# Side-chain replacements in an antibody Fv modelled against a cupin type-2 domain

The starting design is an antibody Fv that sits against a cupin type-2 domain-containing protein from a Poribacteria bacterium, with CDR-H3 running alongside a target strand. All structures and binding effects described here are computed, not measured.

Target: MTFGTVYINPGQANPRHMHPNCEEIIYILSGRCDHQLGDEWHALEAGMMLRIPRGVDHCARNTGWDAVRMIIAYSAPDRETIFYDD

Starting design: VH: QVQLQQSGPGLVKPSQTLSLTCGISGDSVSNTDATWNWLRQSPSRGLEWLGRTLYKSSWQNDYAVSMKSRITINPDTSRNQFSLQLNSVTPEDTAVYYCARRSLGIDVKNEKDPIVWGRGTLVTVSS VL: QSVLTQPPSASGTPGQRVTISCSGSSSNDGDLLVNWYQQVPGKPPKLLIYYGNHRASGVSDRFSGSKSGTSASLAISGLQSEDEADYYCEALDVINNTRVFGGGTKLTVL

This is the structural model for those sequences.
């Protein structure tokens, strides 16, 4: 199991990626973001959760005015990551 | 550039322990973005993954379910290598043994190979 | 994922498209994700496709991977004589944190 935090400044995004060996849960602590999950986009704000299934590409994009802070959990200690060229 | 140098005896007697070593150049065995794997290949069993060692917060070993009772893989940070020990071998353990480095992080635009193979070592188990 | 099944052989003629299947068990987490390897006699395996559909660096775009449920496929278009080799699929066993190979497919180019 891997547990961590993510911080995304306004106007920034993390790279689009996927994890072939684990699922991920994110919990938004503060701020708002548009979160890709495969072909879908989800608007997330503080108090919301997203489950990211194994092998599904995703990214978080901060289109708001405040920093986005989130808690992340991965189901494995040895997370593999595939980064896409965007 | 990462290269793997395999060494060890090519002949082992039944019931003895098979021991192989894989030396690493161009990377560290403690690199948290890499896993260090042993595989083998024989005509009767095809290609088999045997196990790996990797470093996250602490050392982690994972072994094939069929091999867990006989296998040990050890990192050696001072020599920058990792080893395979397989106990109580039989002629069915005759195979070409490979060591391999697997990347945990892969950039699809990156020219690096996600897997780097050693050249292989034929080990024959015979009396 | 404890067993991966491949056909023992496949064949095609130069210029044609051939596919090689890899079948496993279903997962609630989505499709079967496999790596595909090519092996020419006397050499270690070479990675072609990783995790379903990602082509490894330097691999021709004639090779492609696809996945659906418990199955994955390697497709080779514009078949050439140098494509004659053994092909293996490999999947992660997430429960045991281990890896499993299929039995291999010998591809013959007629």
């Amino acid at each position: 199991m891997t547990f961590g935090t993510v911080y995304i400044n306004p106007g920034q995004a993390n790279p689009r990626h996927m994890h072939p060996n684990c699922e991920e849960i994110i919990y938004i602590l503060s701020g708002r973001c548009d979160h890709q999950l495969g072909d879908e986009w989800h608007a997330l704000e503080a108090g919301m959760m997203l489950r990211i299934p194994r092998g599904v590409d995703h990214c978080a994009r901060n289109t708001g005015w405040d920093a986005v802070r989130m808690i992340i959990a991965y189901s494995a200690p040895d997370r593999e990551t595939i980064f896409y060229d965007d | 550039q990462v290269q793997l140098q395999q060494s060890g005896p090519g002949l082992v007697k039944p019931s003895q322990t098979l021991s192989l070593t894989c030396g690493i150049s161009g990377d560290s065995v403690s690199n948290t973005d890499a896993t260090w794997n042993w595989l083998r290949q024989s005509p009767s069993r095809g290609l088999e993954w045997l196990g790996r060692t990797l470093y996250k917060s602490s050392w982690q070993n994972d072994y094939a379910v069929s091999m867990k009772s006989r296998i040990t893989i050890n990192p050696d940070t001072s020599r920058n290598q990792f080893s395979l020990q397989l106990n109580s071998v039989t002629p069915e353990d005759t195979a070409v043994y490979y060591c391999a480095r697997r990347s945990l992080g892969i950039d699809v635009k990156n020219e690096k190979d996600p897997i780097v193979w050693g050249r292989g070592t034929l080990v024959t188990v015979s009396s | 994922q404890s067993v991966l099944t491949q056909p023992p052989s496949a064949s095609g003629t130069p210029g044609q498209r051939v596919t090689i299947s890899c079948s496993g068990s279903s997962s609630n987490d989505g499709d079967l994700l496999v790596n595909w390897y090519q092996q020419v006699p006397g050499k270690p395996p070479k990675l072609l496709i990783y995790y379903g559909n990602h082509r490894a660096s330097g691999v021709s775009d004639r090779f492609s991977g696809s996945k659906s449920g418990t199955s994955a496929s390697l497709a080779i278009s514009g078949l050439q004589s140098e494509d004659e080799a053994d092909y293996y699929c490999e999947a992660l066993d997430v429960i045991n944190n281990t890896r499993v190979f299929g039995g291999g497919t010998k591809l013959t180019v007629l």

Numbering is sequential along each chain. Antibody residues are marked VH or VL, and all others belong to the target.

VH Leu104, Ile106 and Val108 make backbone hydrogen bonds along the Thr81–Phe83 strand, while VL Tyr50, Tyr51 and His54 gather around Ile82. Salt bridges join VH Arg52 to Asp78, VH Lys109 to Asp85, VL Arg99 to Glu80, and VL Asp29 to Arg51 and Arg54. Each mutant is compared with its parent, the best design so far.

## VH Asp107Glu, VL Asp29Ser and VL Asp31His

VH Asp107 grazes Phe83, VL Asp31 grazes Arg54, and VL Asp29 pairs with Arg51 and Arg54 near Glu23. With these replacements, the predicted hold on the target stays about level, and the parent is retained. VH Glu107 reaches Phe83 but approaches the like charge of Asp85. VL Ser29 loses the salt bridges, and VL His31 remains marginal. Gains and losses may cancel.

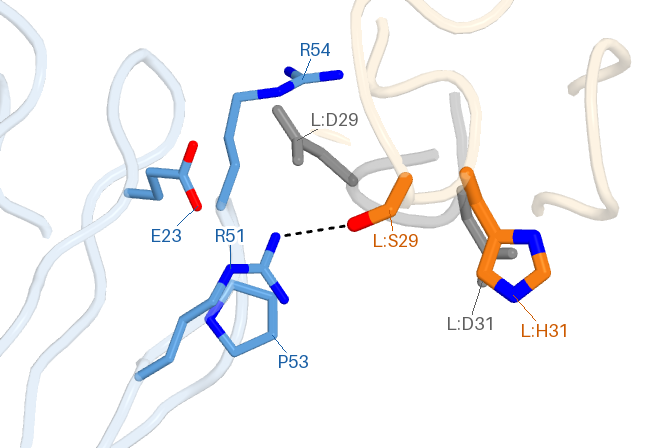
VL Asp29Ser and Asp31His near Glu23, Arg51 and Arg54, with old side chains gray, new ones orange and target residues blue. Throughout, dashed lines are the polar contacts of just the one model drawn; a bond that most other predictions lack is treated as absent in the text.

## VL Arg99Ile

VL Arg99, in CDR-L3, pairs with Glu80. With isoleucine in place, the mutant is expected to bind less well and is set aside. VL Ile99 makes no lasting target contact, and new packing of VL Val94 on Asn21 apparently cannot repay the lost charge pair.

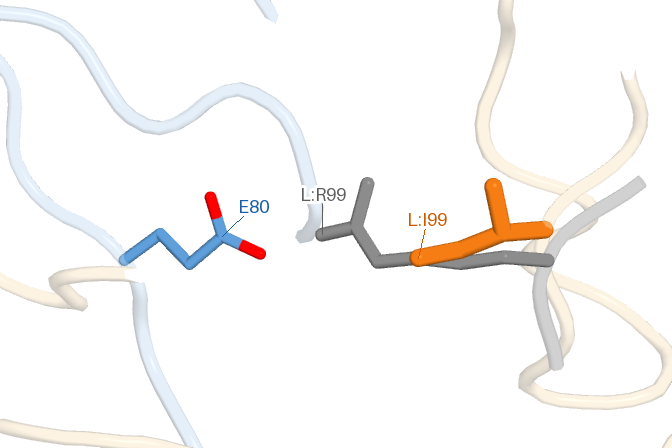
VL Arg99Ile beside Glu80.

## VH Asp107Phe

VH Asp107, in CDR-H3, only brushes Phe83. Swapping in phenylalanine gives a stronger predicted binder, which becomes the parent. The new ring packs against Phe83, and VL Val94 gains contact with Asn21. An aromatic neighbour probably suits Phe83 better than a carboxylate, which is costly to strip of water.

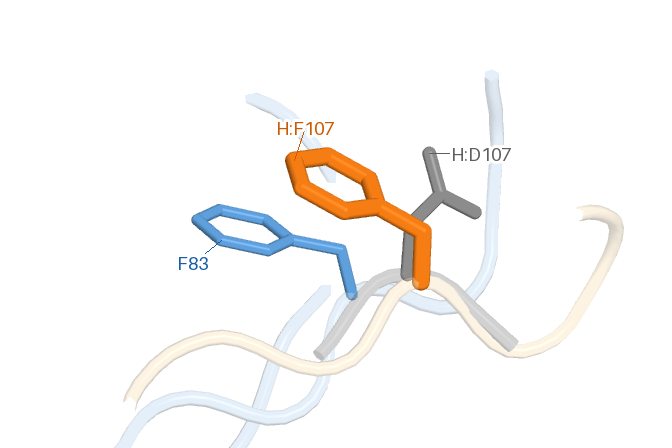
VH Asp107Phe beside Phe83.

## VL Arg99Phe

VL Arg99 supplies a positive partner for Glu80. Carrying phenylalanine there, the mutant is predicted to bind far worse than the parent and is dropped. No reliable pose emerges. As with isoleucine, the missing charge is a likely cause, and the rigid ring may also fit poorly.

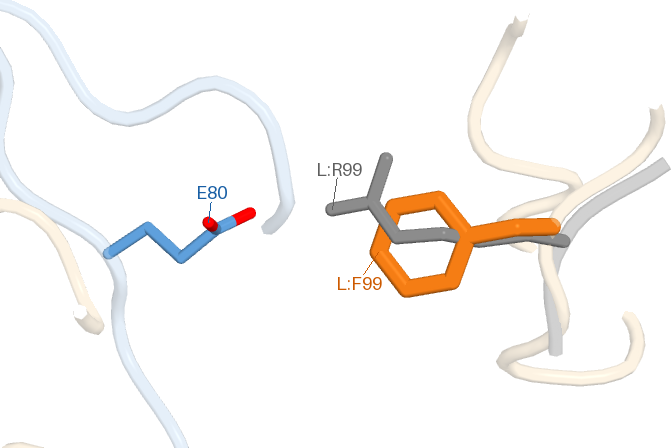
VL Arg99Phe near Glu80.

## VL Tyr50Phe

The framework residue VL Tyr50 rests on Ile82. When it becomes phenylalanine, computed affinity holds about steady, and the parent stays. The ring still meets Ile82, suggesting that the hydroxyl contributes little.

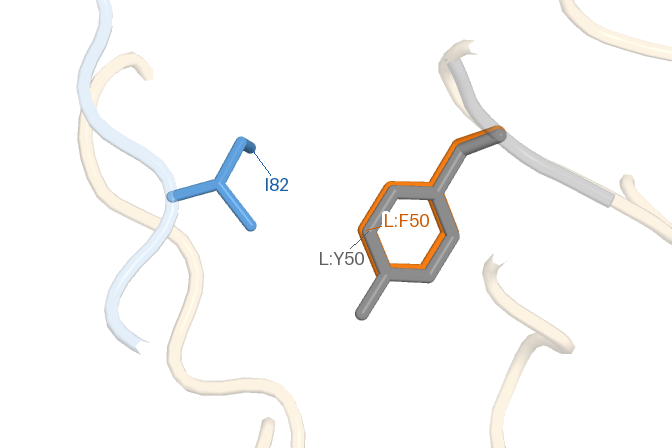
VL Tyr50Phe beside Ile82.

## VH Arg52Glu, VH Leu104Gln and VH Phe107Tyr

VH Arg52 pairs with Asp78, VH Leu104 lies against Glu80 and bonds to the Thr81 backbone, and VH Phe107 contacts Phe83. Once all three are replaced, the modelled hold loosens sharply, and the mutant is discarded. Its placement is uncertain. Putting glutamate where arginine faced Asp78 could cause repulsion, but the three effects cannot be separated.

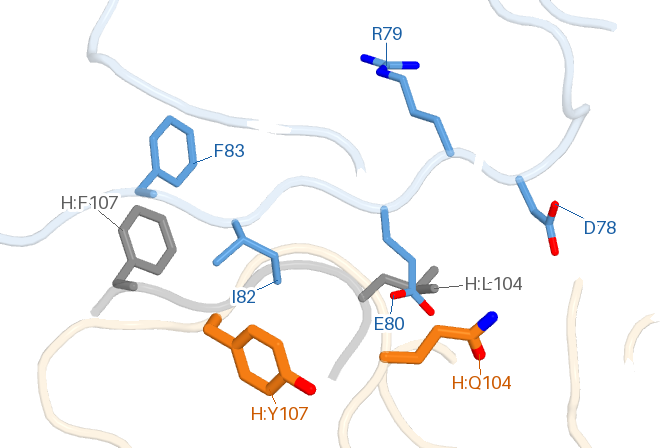
VH Leu104Gln and Phe107Tyr along the Asp78–Phe83 segment.

## VH Gly105Ile

VH Gly105, in CDR-H3, makes only glancing contact with Thr81. With isoleucine in place, the mutant is expected to bind better and is carried forward. VH Ile105 packs on Phe83, adding nonpolar surface where glycine has no side chain. Its β-branching may also favor an extended backbone alongside the target strand.

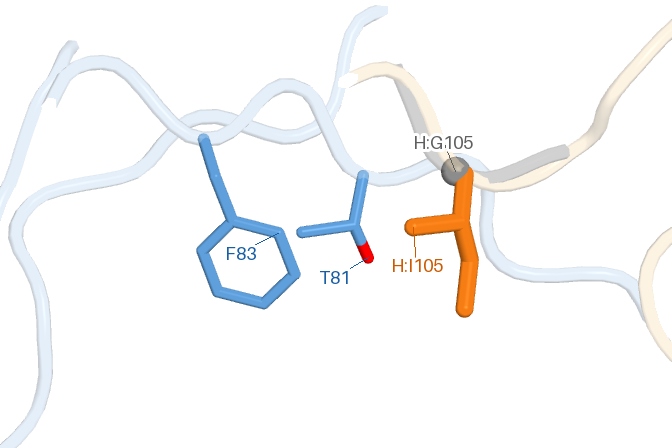
VH Gly105Ile near Thr81 and Phe83.

## VH Thr35Ser, VH Gln60Ile and VH Phe107Asp

VH Thr35 has no stable target contact, VH Gln60 skims Pro77 and Asp78, and VH Phe107 lies against Phe83. These replacements leave a weaker predicted binder, so the parent stands. VH Ser35 stays uninvolved, VH Ile60 meets Pro77 and VH Val108 gains Phe83, but VH Asp107 scarcely reaches that ring. Undoing the earlier phenylalanine gain is the likeliest cause.

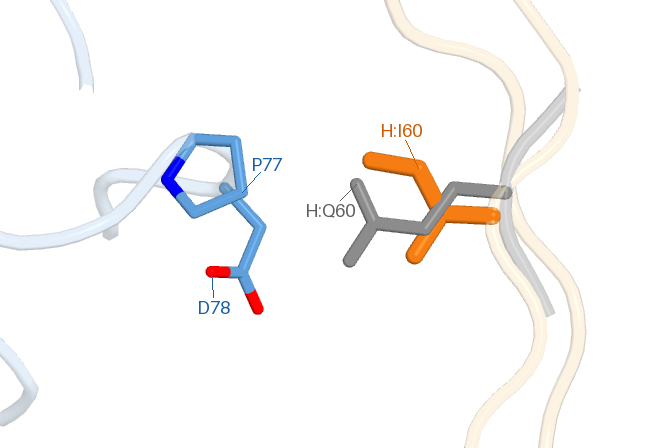
VH Gln60Ile near Pro77 and Asp78.

## VH Leu104Tyr, VL Asp29Glu and VL Tyr51Arg

VH Leu104 contacts Glu80 and Thr81, and VL Asp29 pairs with Arg51. VL Tyr51 spans Pro20 and Ile82 while hydrogen-bonding to Glu80. Carrying all three replacements, the mutant is predicted to bind much worse and is rejected. It finds no dependable pose. Each new side chain is longer, so crowding is possible, but none can be singled out.

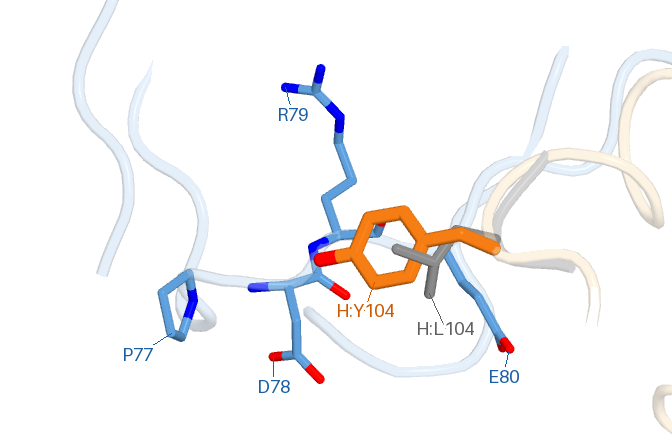
VH Leu104Tyr, overlaid on the parent's pose, near Pro77, Asp78, Arg79 and Glu80.

## VH Phe107Leu, VL Leu33Val and VL Tyr50His

These three side chains rest on Phe83, Pro20 and Ile82, respectively. When they are replaced together, computed affinity falls steeply, and the parent is kept. VH Leu107 still reaches Phe83 and VL Tyr51 gains Met18, but VL Val33 and His50 lose their target contacts. Shorter or more polar side chains probably leave the Pro20–Ile82 surface poorly covered.

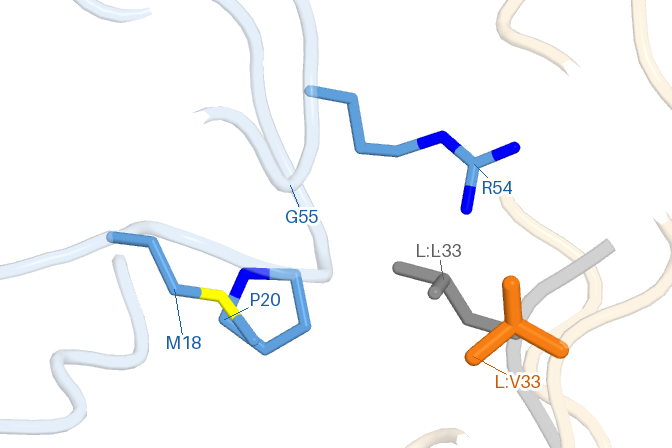
VL Leu33Val near Met18, Pro20, Arg54 and Gly55.

## VH Ile115Val, VL Asp31Asn and VL His54Phe

VH Ile115 makes no lasting target contact, VL Asp31 grazes Arg54, and VL His54 lies on Tyr84. With these replacements, the predicted hold tightens, and the mutant becomes the parent. VH Val115 remains uninvolved, VL Asn31 hydrogen-bonds with Arg54, including its backbone, and VL Phe54 covers both Ile82 and Tyr84. VH Phe107 also packs on Asp85, to which VH Val108 and Lys109 gain backbone hydrogen bonds. Asparagine's amide donor and phenylalanine's nonpolar face may both help, though neither is tested alone.

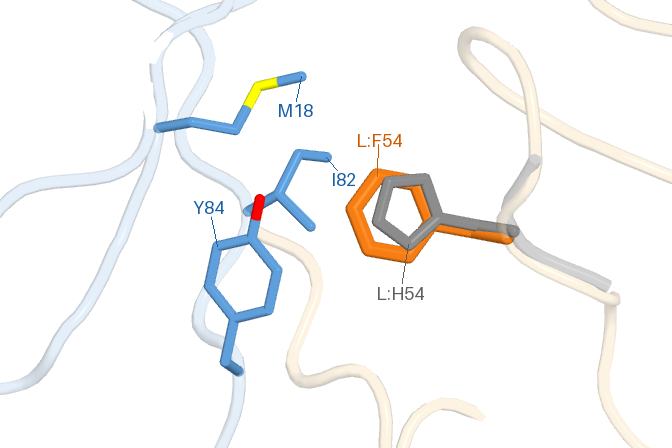
VL His54Phe near Met18, Ile82 and Tyr84.

## VH Glu111Pro, VL Leu92His and VL Thr98Val

Of these CDR3 residues, only VL Leu92 consistently touches the target, at Asn21. With the replacements in place, the mutant is expected to bind about as well as the parent, which is retained. VL His92 keeps the Asn21 contact, and the other two make none. The recently gained Asp85 contacts give way to a VH Lys109 salt bridge, perhaps an even trade.

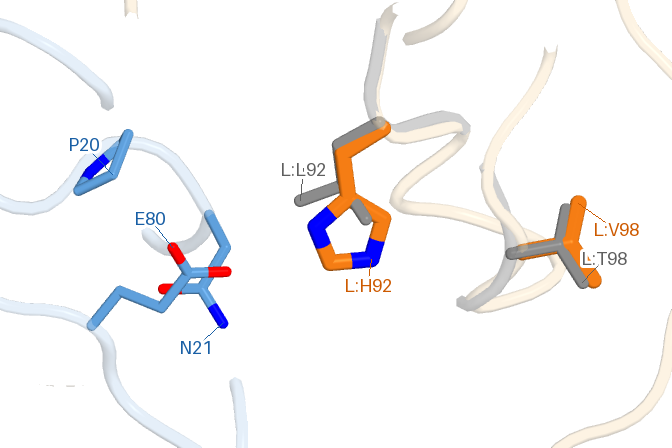
VL Leu92His and Thr98Val near Pro20, Asn21 and Glu80.

## VH Leu54Ala, VL Tyr51Arg and VL Phe54Tyr

VH Leu54 brushes Asp78, VL Tyr51 contacts Pro20, Glu80 and Ile82, and VL Phe54 covers Ile82 and Tyr84. The replacements leave a far weaker predicted binder, which is dropped. VL Arg51 keeps the packing and forms a salt bridge with Glu80. However, VH Ala54 loses contact, VL Tyr54 gives up Ile82 while hydrogen-bonding to Tyr84, and several CDR-H3 contacts with Asp85 disappear. The new polar bonds apparently cannot offset these losses.

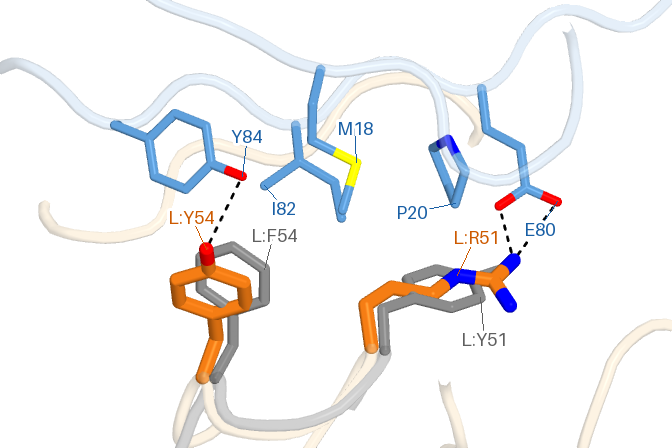
VL Tyr51Arg and Phe54Tyr near Pro20, Glu80, Ile82 and Tyr84.

## VH Thr35Ser, VL Val34Ala and VL Thr98Val

These residues, in CDR-H1, CDR-L1 and CDR-L3, have no stable target contacts. Carrying the replacements, the mutant is predicted to bind better than the parent and takes its place. The new side chains do not engage the target either. VL Asn97 regains a hydrogen bond to Asp78, while VL Tyr50 loses Ile82. The contacts do not clearly explain the gain, which may reflect loop adjustment.

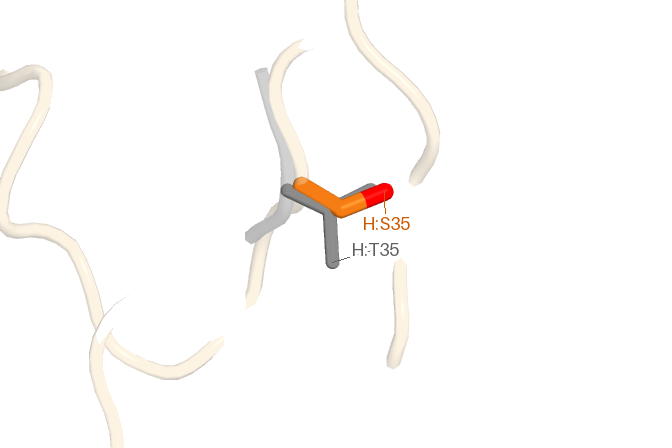
VH Thr35Ser, with no target residue close enough to be drawn.

## VL Tyr51Thr

VL Tyr51, in CDR-L2, packs on Pro20 and Ile82 and hydrogen-bonds to Glu80. When it becomes threonine, computed affinity is about unchanged, and the parent stays. VL Thr51 keeps the packing and adds Met18, while VL Tyr50 returns to Ile82. This may compensate for the lost hydrogen bond.

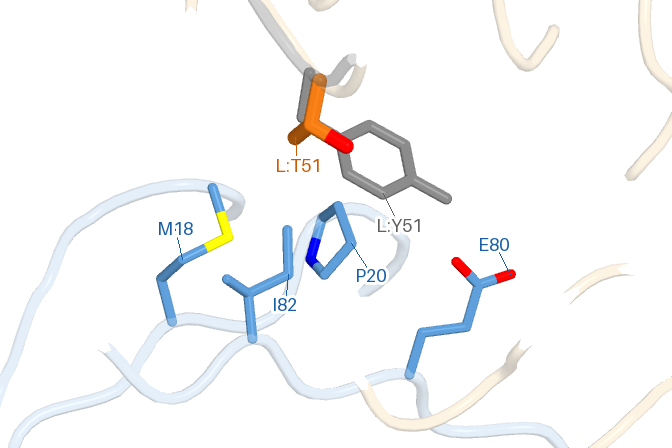
VL Tyr51Thr among Met18, Pro20, Glu80 and Ile82.

## VH Lys56Trp, VH Phe107Trp and VL Asn31Glu

VH Lys56 skims Pro77 and Arg79, VH Phe107 contacts Phe83 and Asp85, and VL Asn31 hydrogen-bonds with Arg54. With these replacements, the modelled hold loosens, and the mutant is set aside. VH Trp56 bonds to the Pro77 backbone and packs on Arg79, and VH Trp107 keeps both contacts. VL Glu31, lacking a side-chain donor, loses the bond to the Arg54 backbone, and VL Ser27 also releases Arg54. These losses may be responsible, though tryptophan's bulk could contribute.

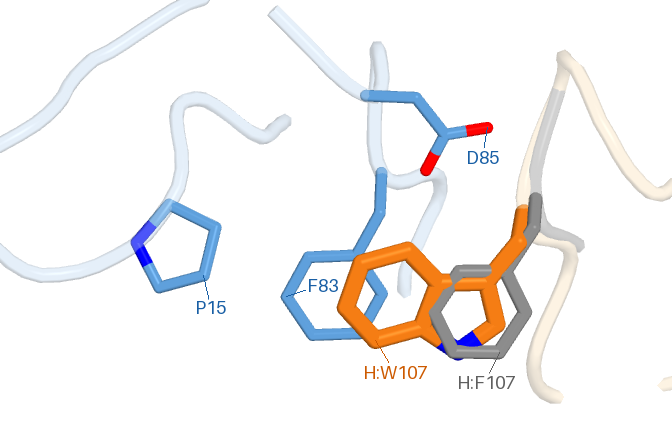
VH Phe107Trp near Pro15, Phe83 and Asp85.

## VL Phe54Tyr

VL Phe54, in CDR-L2, lies across Ile82 and Tyr84. With tyrosine in place, the mutant is expected to bind less well, and the parent is retained. VL Tyr54 contacts and hydrogen-bonds to Tyr84 but leaves Ile82. VH Phe107 and Lys109 stop packing on Asp85, although the lysine gains a salt bridge. The hydroxyl probably shifts the ring, suggesting that this replacement also contributed to the earlier loss alongside VH Leu54Ala and VL Tyr51Arg.

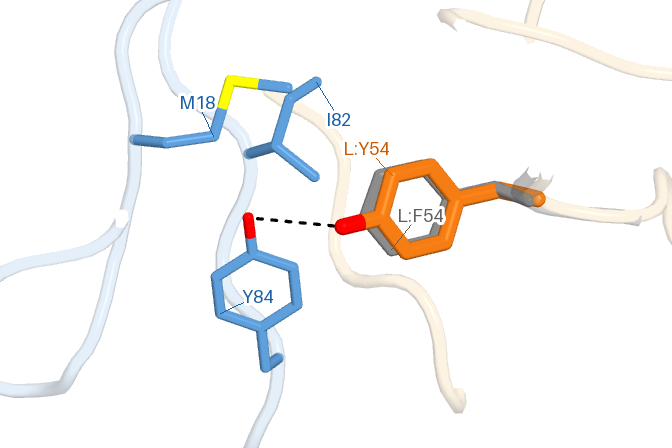
VL Phe54Tyr near Met18, Ile82 and Tyr84.

## The best design and what the predictions favor

The best design carries VH Thr35Ser, Gly105Ile, Asp107Phe and Ile115Val with VL Asp31Asn, Val34Ala, His54Phe and Thr98Val. It is predicted to bind far better than the starting design, and its interface is modelled with confidence.

Final design: VH: QVQLQQSGPGLVKPSQTLSLTCGISGDSVSNTDASWNWLRQSPSRGLEWLGRTLYKSSWQNDYAVSMKSRITINPDTSRNQFSLQLNSVTPEDTAVYYCARRSLIIFVKNEKDPVVWGRGTLVTVSS VL: QSVLTQPPSASGTPGQRVTISCSGSSSNDGNLLANWYQQVPGKPPKLLIYYGNFRASGVSDRFSGSKSGTSASLAISGLQSEDEADYYCEALDVINNVRVFGGGTKLTVL

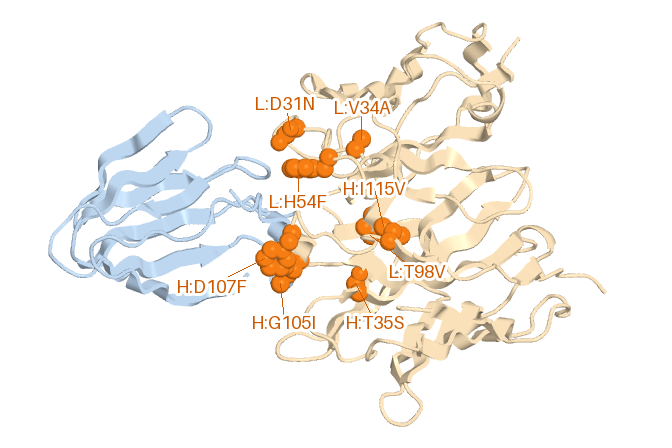
The whole final complex, with the target pale blue, the binder pale orange and side chains differing from the start as orange spheres.

The predictions favor a CDR-H3 backbone paired with the Thr81–Phe83 strand and hydrogen-bonded onward to Asp85, with nonpolar side chains around it. The clearest gains come from VH Ile105 and Phe107 against Phe83. Ile82 and Tyr84 suit phenylalanine at VL 54, and Pro20 is covered by VL Leu33 and Tyr51, the latter replaceable by threonine.

At the polar edges, the favored design keeps VH Arg52 opposite Asp78 and meets Arg54 with VL Ser27, Asp29 and Asn31, although these are not tested singly. Arginine at VL 99 fares better than either hydrophobic alternative, even though its Glu80 salt bridge is not evident in the final model.

The predictions argue against aspartate at VH 107, tyrosine at VL 54, and isoleucine or phenylalanine at VL 99. Combinations that reverse the charge facing Asp78 or uncover Pro20 and Ile82 are also disfavored, and an added hydrogen bond or salt bridge is no assurance of a gain when packing is lost.